Q: The target is bacterial 50S ribosomal protein L17: MKHRNGNKKLNLPTDQRLALIKQLVRNLVSNKSIKTTSARAKQASQFAEKLITIAKNDTVVNRRHAFKLINNKEFVKLLFNIASSYKERDGGYTRIIKCGLRKGDSAEMSMLELV

The starting antibody Fv is: VH: QVQLVQSGAEVKKPGSSVKVSCKASGGIFYFFALGWVRQAPGQGLEWVGSVVPPSGTANYARKFQGRVTITADKSSNIAYMELTSLRFEDTAVYYCARLMVEINDPGTVLPINLDNVWGQGTTVTVSS VL: QSALTQPPSASGSPGQSVTISCTGTYNDIGGDNSVSWYQQHAGKVPKLMIFEVSRRPSGVPDRFSGSKSGNTASLTVSGLQAEDEADYYCSSLDYSQNIIVFGGGTKLTVL

A: Every structure and affinity change here is computed from a model of the interface, not measured.

Q: Numbering each chain sequentially, what does heavy-chain Phe31→Gln do?

A: This CDR-H1 ring rests against the target's Arg26, Asn72, Glu74 and Phe75. The substitution is expected to reduce affinity. Glutamine hydrogen-bonds to target Ser30 but keeps only Phe75 of the old partners, probably a poor trade for the ring's broad coverage.

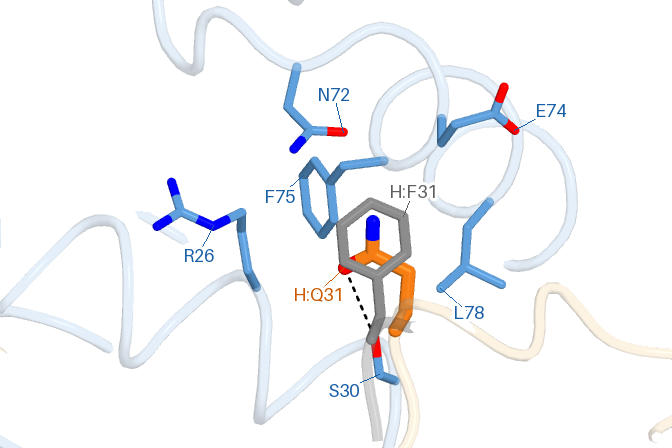
Heavy-chain Phe31→Gln, old side chain gray and new orange, with target Arg26, Ser30, Asn72, Glu74 and Phe75 in blue. Here and below, any dashes link polar atoms that lie close in one sampled model; the description keeps to bonds found in a majority of the models.

Q: And light-chain Asp32→Pro?

A: In CDR-L1, the aspartate contacts target Gly100 and hydrogen-bonds to the Leu101 backbone. Proline is predicted to be tolerated, without gain, so it is not kept. It lies against target Leu101 and Arg102, perhaps offsetting the lost bond.

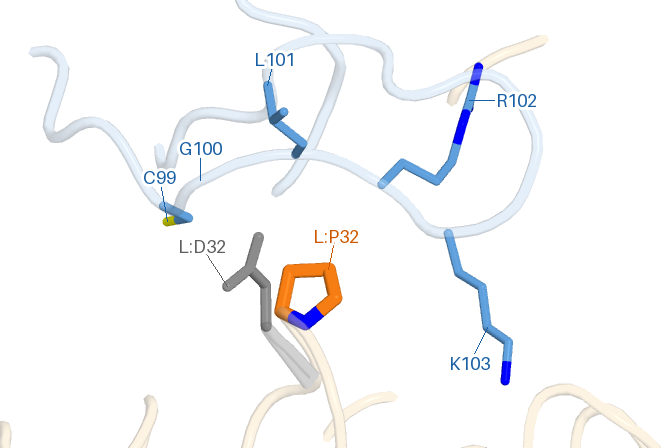
Light-chain Asp32→Pro beside target Gly100, Leu101 and Arg102.

Q: What about heavy-chain Pro106→Glu?

A: This CDR-H3 proline touches Leu20 on a target helix. The mutant is predicted to be damaging. Glutamate finds no lasting partner, and losing both a nonpolar contact and proline's rigidity may explain the cost.

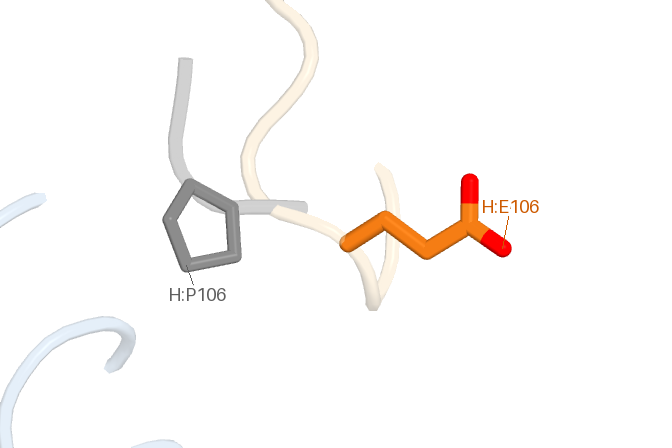
Heavy-chain Pro106→Glu, with the old binder overlaid on the new pose.

Q: How does light-chain Ser34→His fare?

A: The CDR-L1 serine just grazes target Lys35. Histidine is expected to reduce affinity sharply, although it contacts that lysine and hydrogen-bonds to it. These contacts don't explain the loss, though a bulky ring might crowd the lysine's other partners.

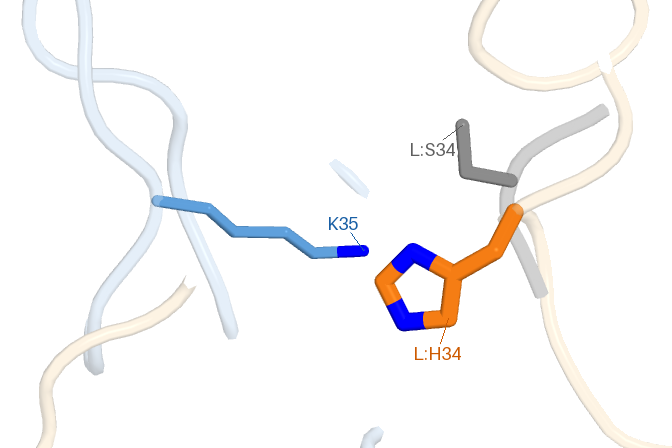
Light-chain Ser34→His beside target Lys35.

Q: And heavy-chain Glu102→Val?

A: This CDR-H3 glutamate lies along target Lys35 and Met109. Valine is predicted to be severely damaging. It retains Lys35 but no longer reaches Met109, so length, and possibly negative charge near the lysine, seem to matter.

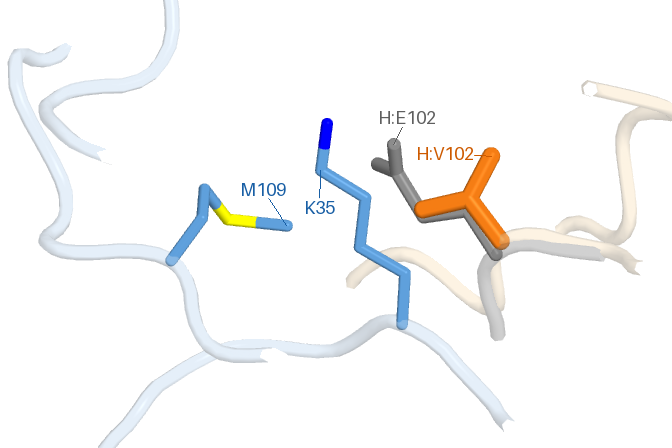
Heavy-chain Glu102→Val with target Lys35 and Met109.

Q: What happens with light-chain Arg55→Leu?

A: The CDR-L2 arginine forms a salt bridge with target Glu113 but sits near the like-charged Arg95. Leucine is expected to enhance affinity, and this mutant becomes the running best. It settles against target Ile97, while light-chain Phe51 picks up target Met111. Relieved repulsion and new hydrophobic contact probably outweigh the salt bridge.

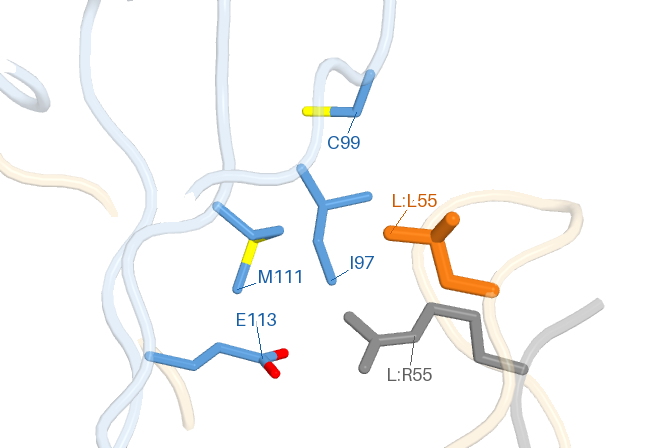
Light-chain Arg55→Leu with target Ile97, Met111 and Glu113.

Q: On that background, what about heavy-chain Ile103→Tyr + Asn104→Asp + Asp105→Tyr?

A: In CDR-H3, Ile103 nestles against target Gln23, Leu24 and Asn27, its backbone bonding to Lys35 and Thr36. Asn104 hydrogen-bonds to target Thr36 and Arg40, and Asp105 skims target Leu20 and Gln23. Together the substitutions are expected to reduce affinity greatly. The mutant cannot be placed reliably on the target, so its contacts are uncertain and no single substitution can be blamed.

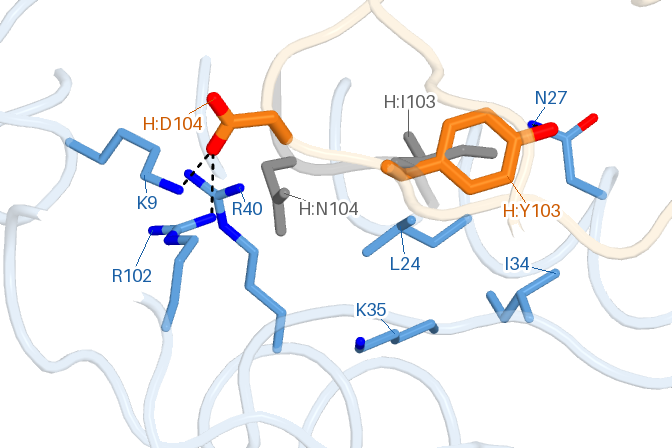
Heavy-chain Ile103→Tyr + Asn104→Asp with target Leu24, Asn27, Lys35 and Arg40.

Q: And heavy-chain Tyr30→Glu?

A: This CDR-H1 tyrosine only brushes target Asn72 and Glu74. The substitution is predicted to be advantageous and joins the running best. Glutamate has no stable contact itself, but heavy-chain Ile28 and Ile103 gain target Phe75 and Ile34, respectively, and heavy-chain Arg98 bonds to the target's Asn31 backbone. The benefit may therefore be indirect.

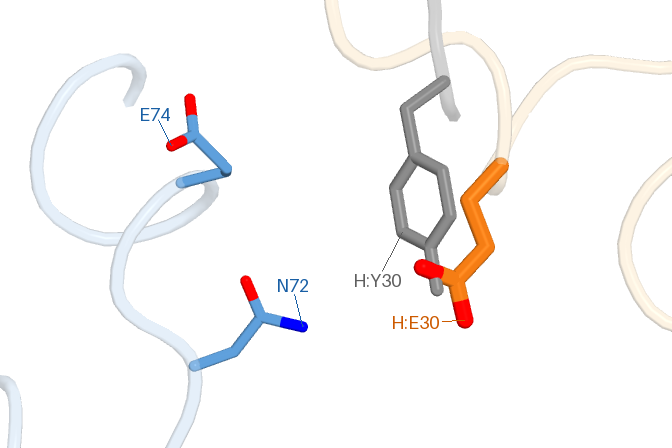
Heavy-chain Tyr30→Glu near target Asn72 and Glu74.

Q: What of heavy-chain Phe31→Arg + heavy-chain Arg98→Lys + light-chain Phe51→Leu?

A: Phe31 now touches target Arg26, Ser30 and Phe75, its backbone bonding to Asn31. Arg98, in CDR-H3, bonds to the target's backbone at Ser30 and Asn31, and framework Phe51 meets target Met111. The combination is predicted to be highly damaging. Lysine holds on to target Asn31, but the other replacements make only glancing contact. Losing both aromatic rings plausibly contributes, though the effects cannot be separated.

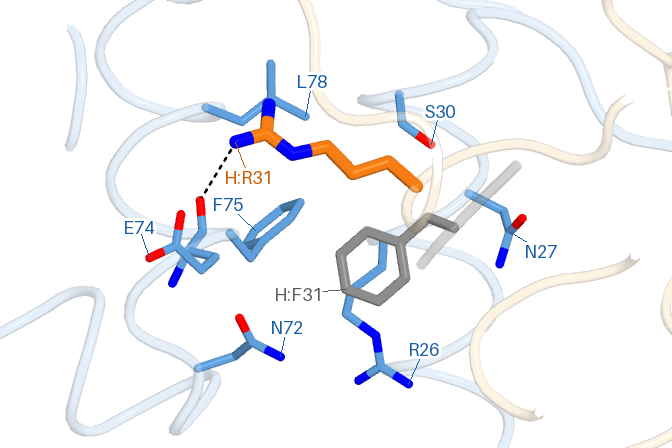
Heavy-chain Phe31→Arg with target Arg26, Asn27, Ser30 and Phe75.

Q: How about heavy-chain Ile103→Tyr + heavy-chain Asp115→Arg + light-chain Asp32→Phe?

A: Ile103 sits among target Gln23, Leu24, Asn27 and Ile34, CDR-H3's Asp115 scarcely reaches target Asn31, and Asp32 now bonds to the target's Lys103 backbone. A large reduction in affinity is expected. Tyrosine preserves the backbone bonds but loses target Gln23, arginine bonds to target Ser33, and phenylalanine finds no firm partner. Heavy-chain Asn104 also loses its bonds to target Thr36 and Thr37, suggesting a disturbed loop, with no one substitution isolated as the cause.

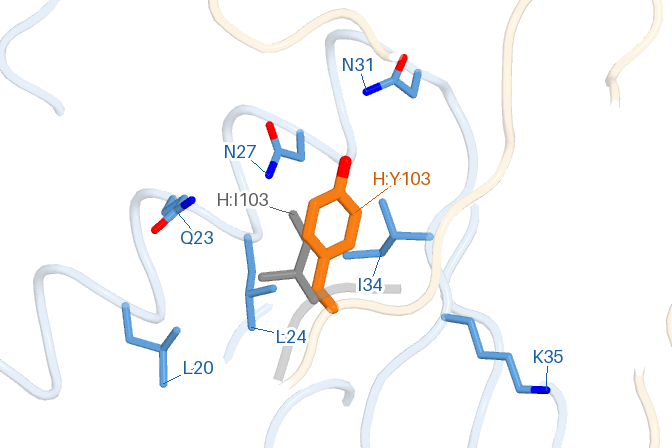
Heavy-chain Ile103→Tyr with target Gln23, Leu24, Asn27 and Ile34.

Q: And heavy-chain Arg98→Tyr?

A: The arginine leans on target Asn31 and bonds to the backbone there and at Ser30. Replacing it is predicted to be damaging. Tyrosine makes no sustained contact, probably because its rigid ring cannot present hydrogen-bond donors to the backbone as arginine does.

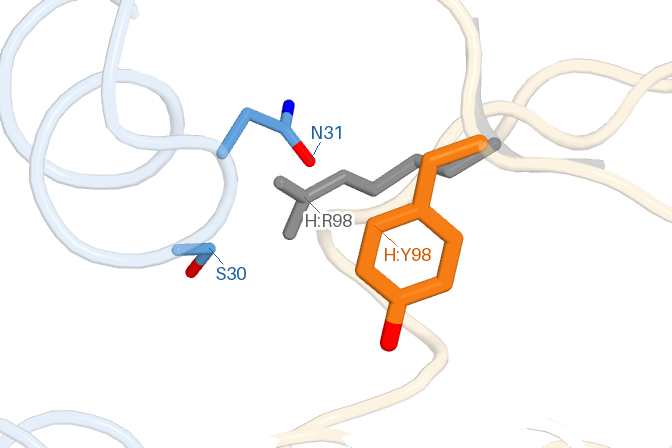
Heavy-chain Arg98→Tyr with target Ser30 and Asn31.

Q: What comes of heavy-chain Ile28→Asn + heavy-chain Val109→Ala + light-chain Phe51→Tyr?

A: Ile28, in CDR-H1, contacts target Glu74, Phe75 and Leu78; Val109, in CDR-H3, grazes target Gln23; and Phe51 touches target Met111. Predicted affinity is about unchanged, so the running best stands. Asparagine largely lets go and alanine has no regular partner, while tyrosine keeps target Met111 and bonds to Glu113. Gains and losses may cancel.

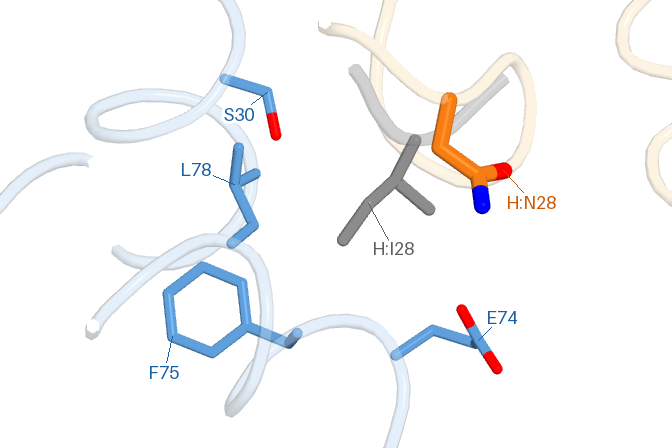
Heavy-chain Ile28→Asn with target Glu74, Phe75 and Leu78.

Q: And heavy-chain Pro54→Met + Ser55→Asn + Val101→Gln?

A: The first two, in CDR-H2, have no persistent target contact. Val101, in CDR-H3, touches target Ile34 and pairs backbones with Lys35. This mutant is expected to enhance affinity and becomes the running best. Glutamine keeps the pairing and adds hydrogen bonds to target Asn27 and Asn31, while methionine skims target Gln23 and asparagine stays free. Glutamine's polar bonds are a plausible reason, but no mutant isolates them.

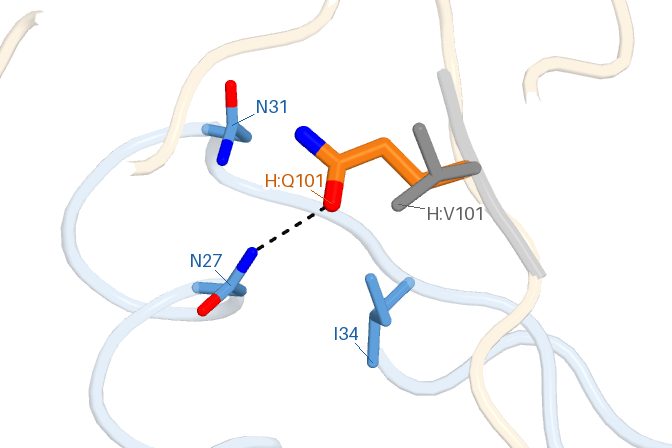
Heavy-chain Val101→Gln with target Asn27, Asn31 and Ile34.

Q: What does heavy-chain Thr108→Arg do?

A: This CDR-H3 threonine has only faint contact with target Gln23. Arginine is predicted to be tolerated but no better, and is not kept. It engages nothing consistently, suggesting a peripheral position.

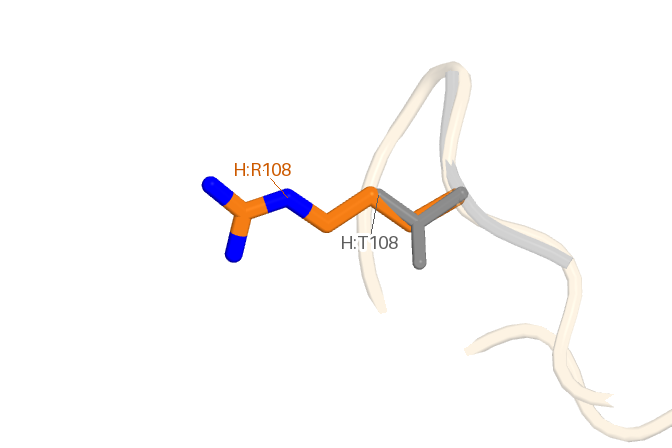
Heavy-chain Thr108→Arg in close-up.

Q: Which design is best overall?

A: It carries light-chain Arg55→Leu with heavy-chain Tyr30→Glu + Pro54→Met + Ser55→Asn + Val101→Gln. Together these are expected to enhance affinity greatly over the start, and the interface is confidently modelled.

Its sequence is: VH: QVQLVQSGAEVKKPGSSVKVSCKASGGIFEFFALGWVRQAPGQGLEWVGSVVPMNGTANYARKFQGRVTITADKSSNIAYMELTSLRFEDTAVYYCARLMQEINDPGTVLPINLDNVWGQGTTVTVSS VL: QSALTQPPSASGSPGQSVTISCTGTYNDIGGDNSVSWYQQHAGKVPKLMIFEVSLRPSGVPDRFSGSKSGNTASLTVSGLQAEDEADYYCSSLDYSQNIIVFGGGTKLTVL

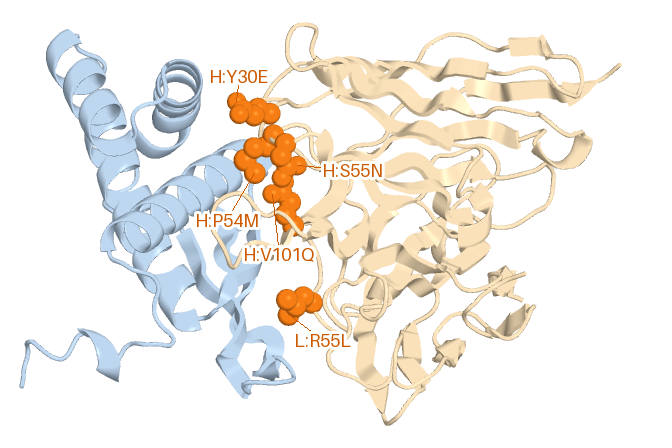
The final complex, target pale blue and binder pale orange, with substituted side chains as orange spheres.

Q: What does this target want from a binder?

A: The predictions favor a CDR-H3 that pairs its backbone with the target strand at Lys35. On the heavy chain, that means a polar Gln101 reaching target Asn27 and Asn31, a long acidic Glu102, nonpolar Ile103 and Pro106 against the target helix, and Arg98 donating hydrogen bonds to the target backbone. In CDR-H1, aromatic Phe31 covers helical surface, while position 30 does better with glutamate than tyrosine.

On the light chain, they favor hydrophobic Leu55 against target Ile97 and retain a ring at 51 beside target Met111, with acidic Glu52 and small Ser34 near target Lys35. They argue against crowding that lysine, placing positive charge near target Arg95, or giving up broad packing for a lone hydrogen bond. Tyrosine at heavy-chain 103 is also suspect, though it appears only in combinations.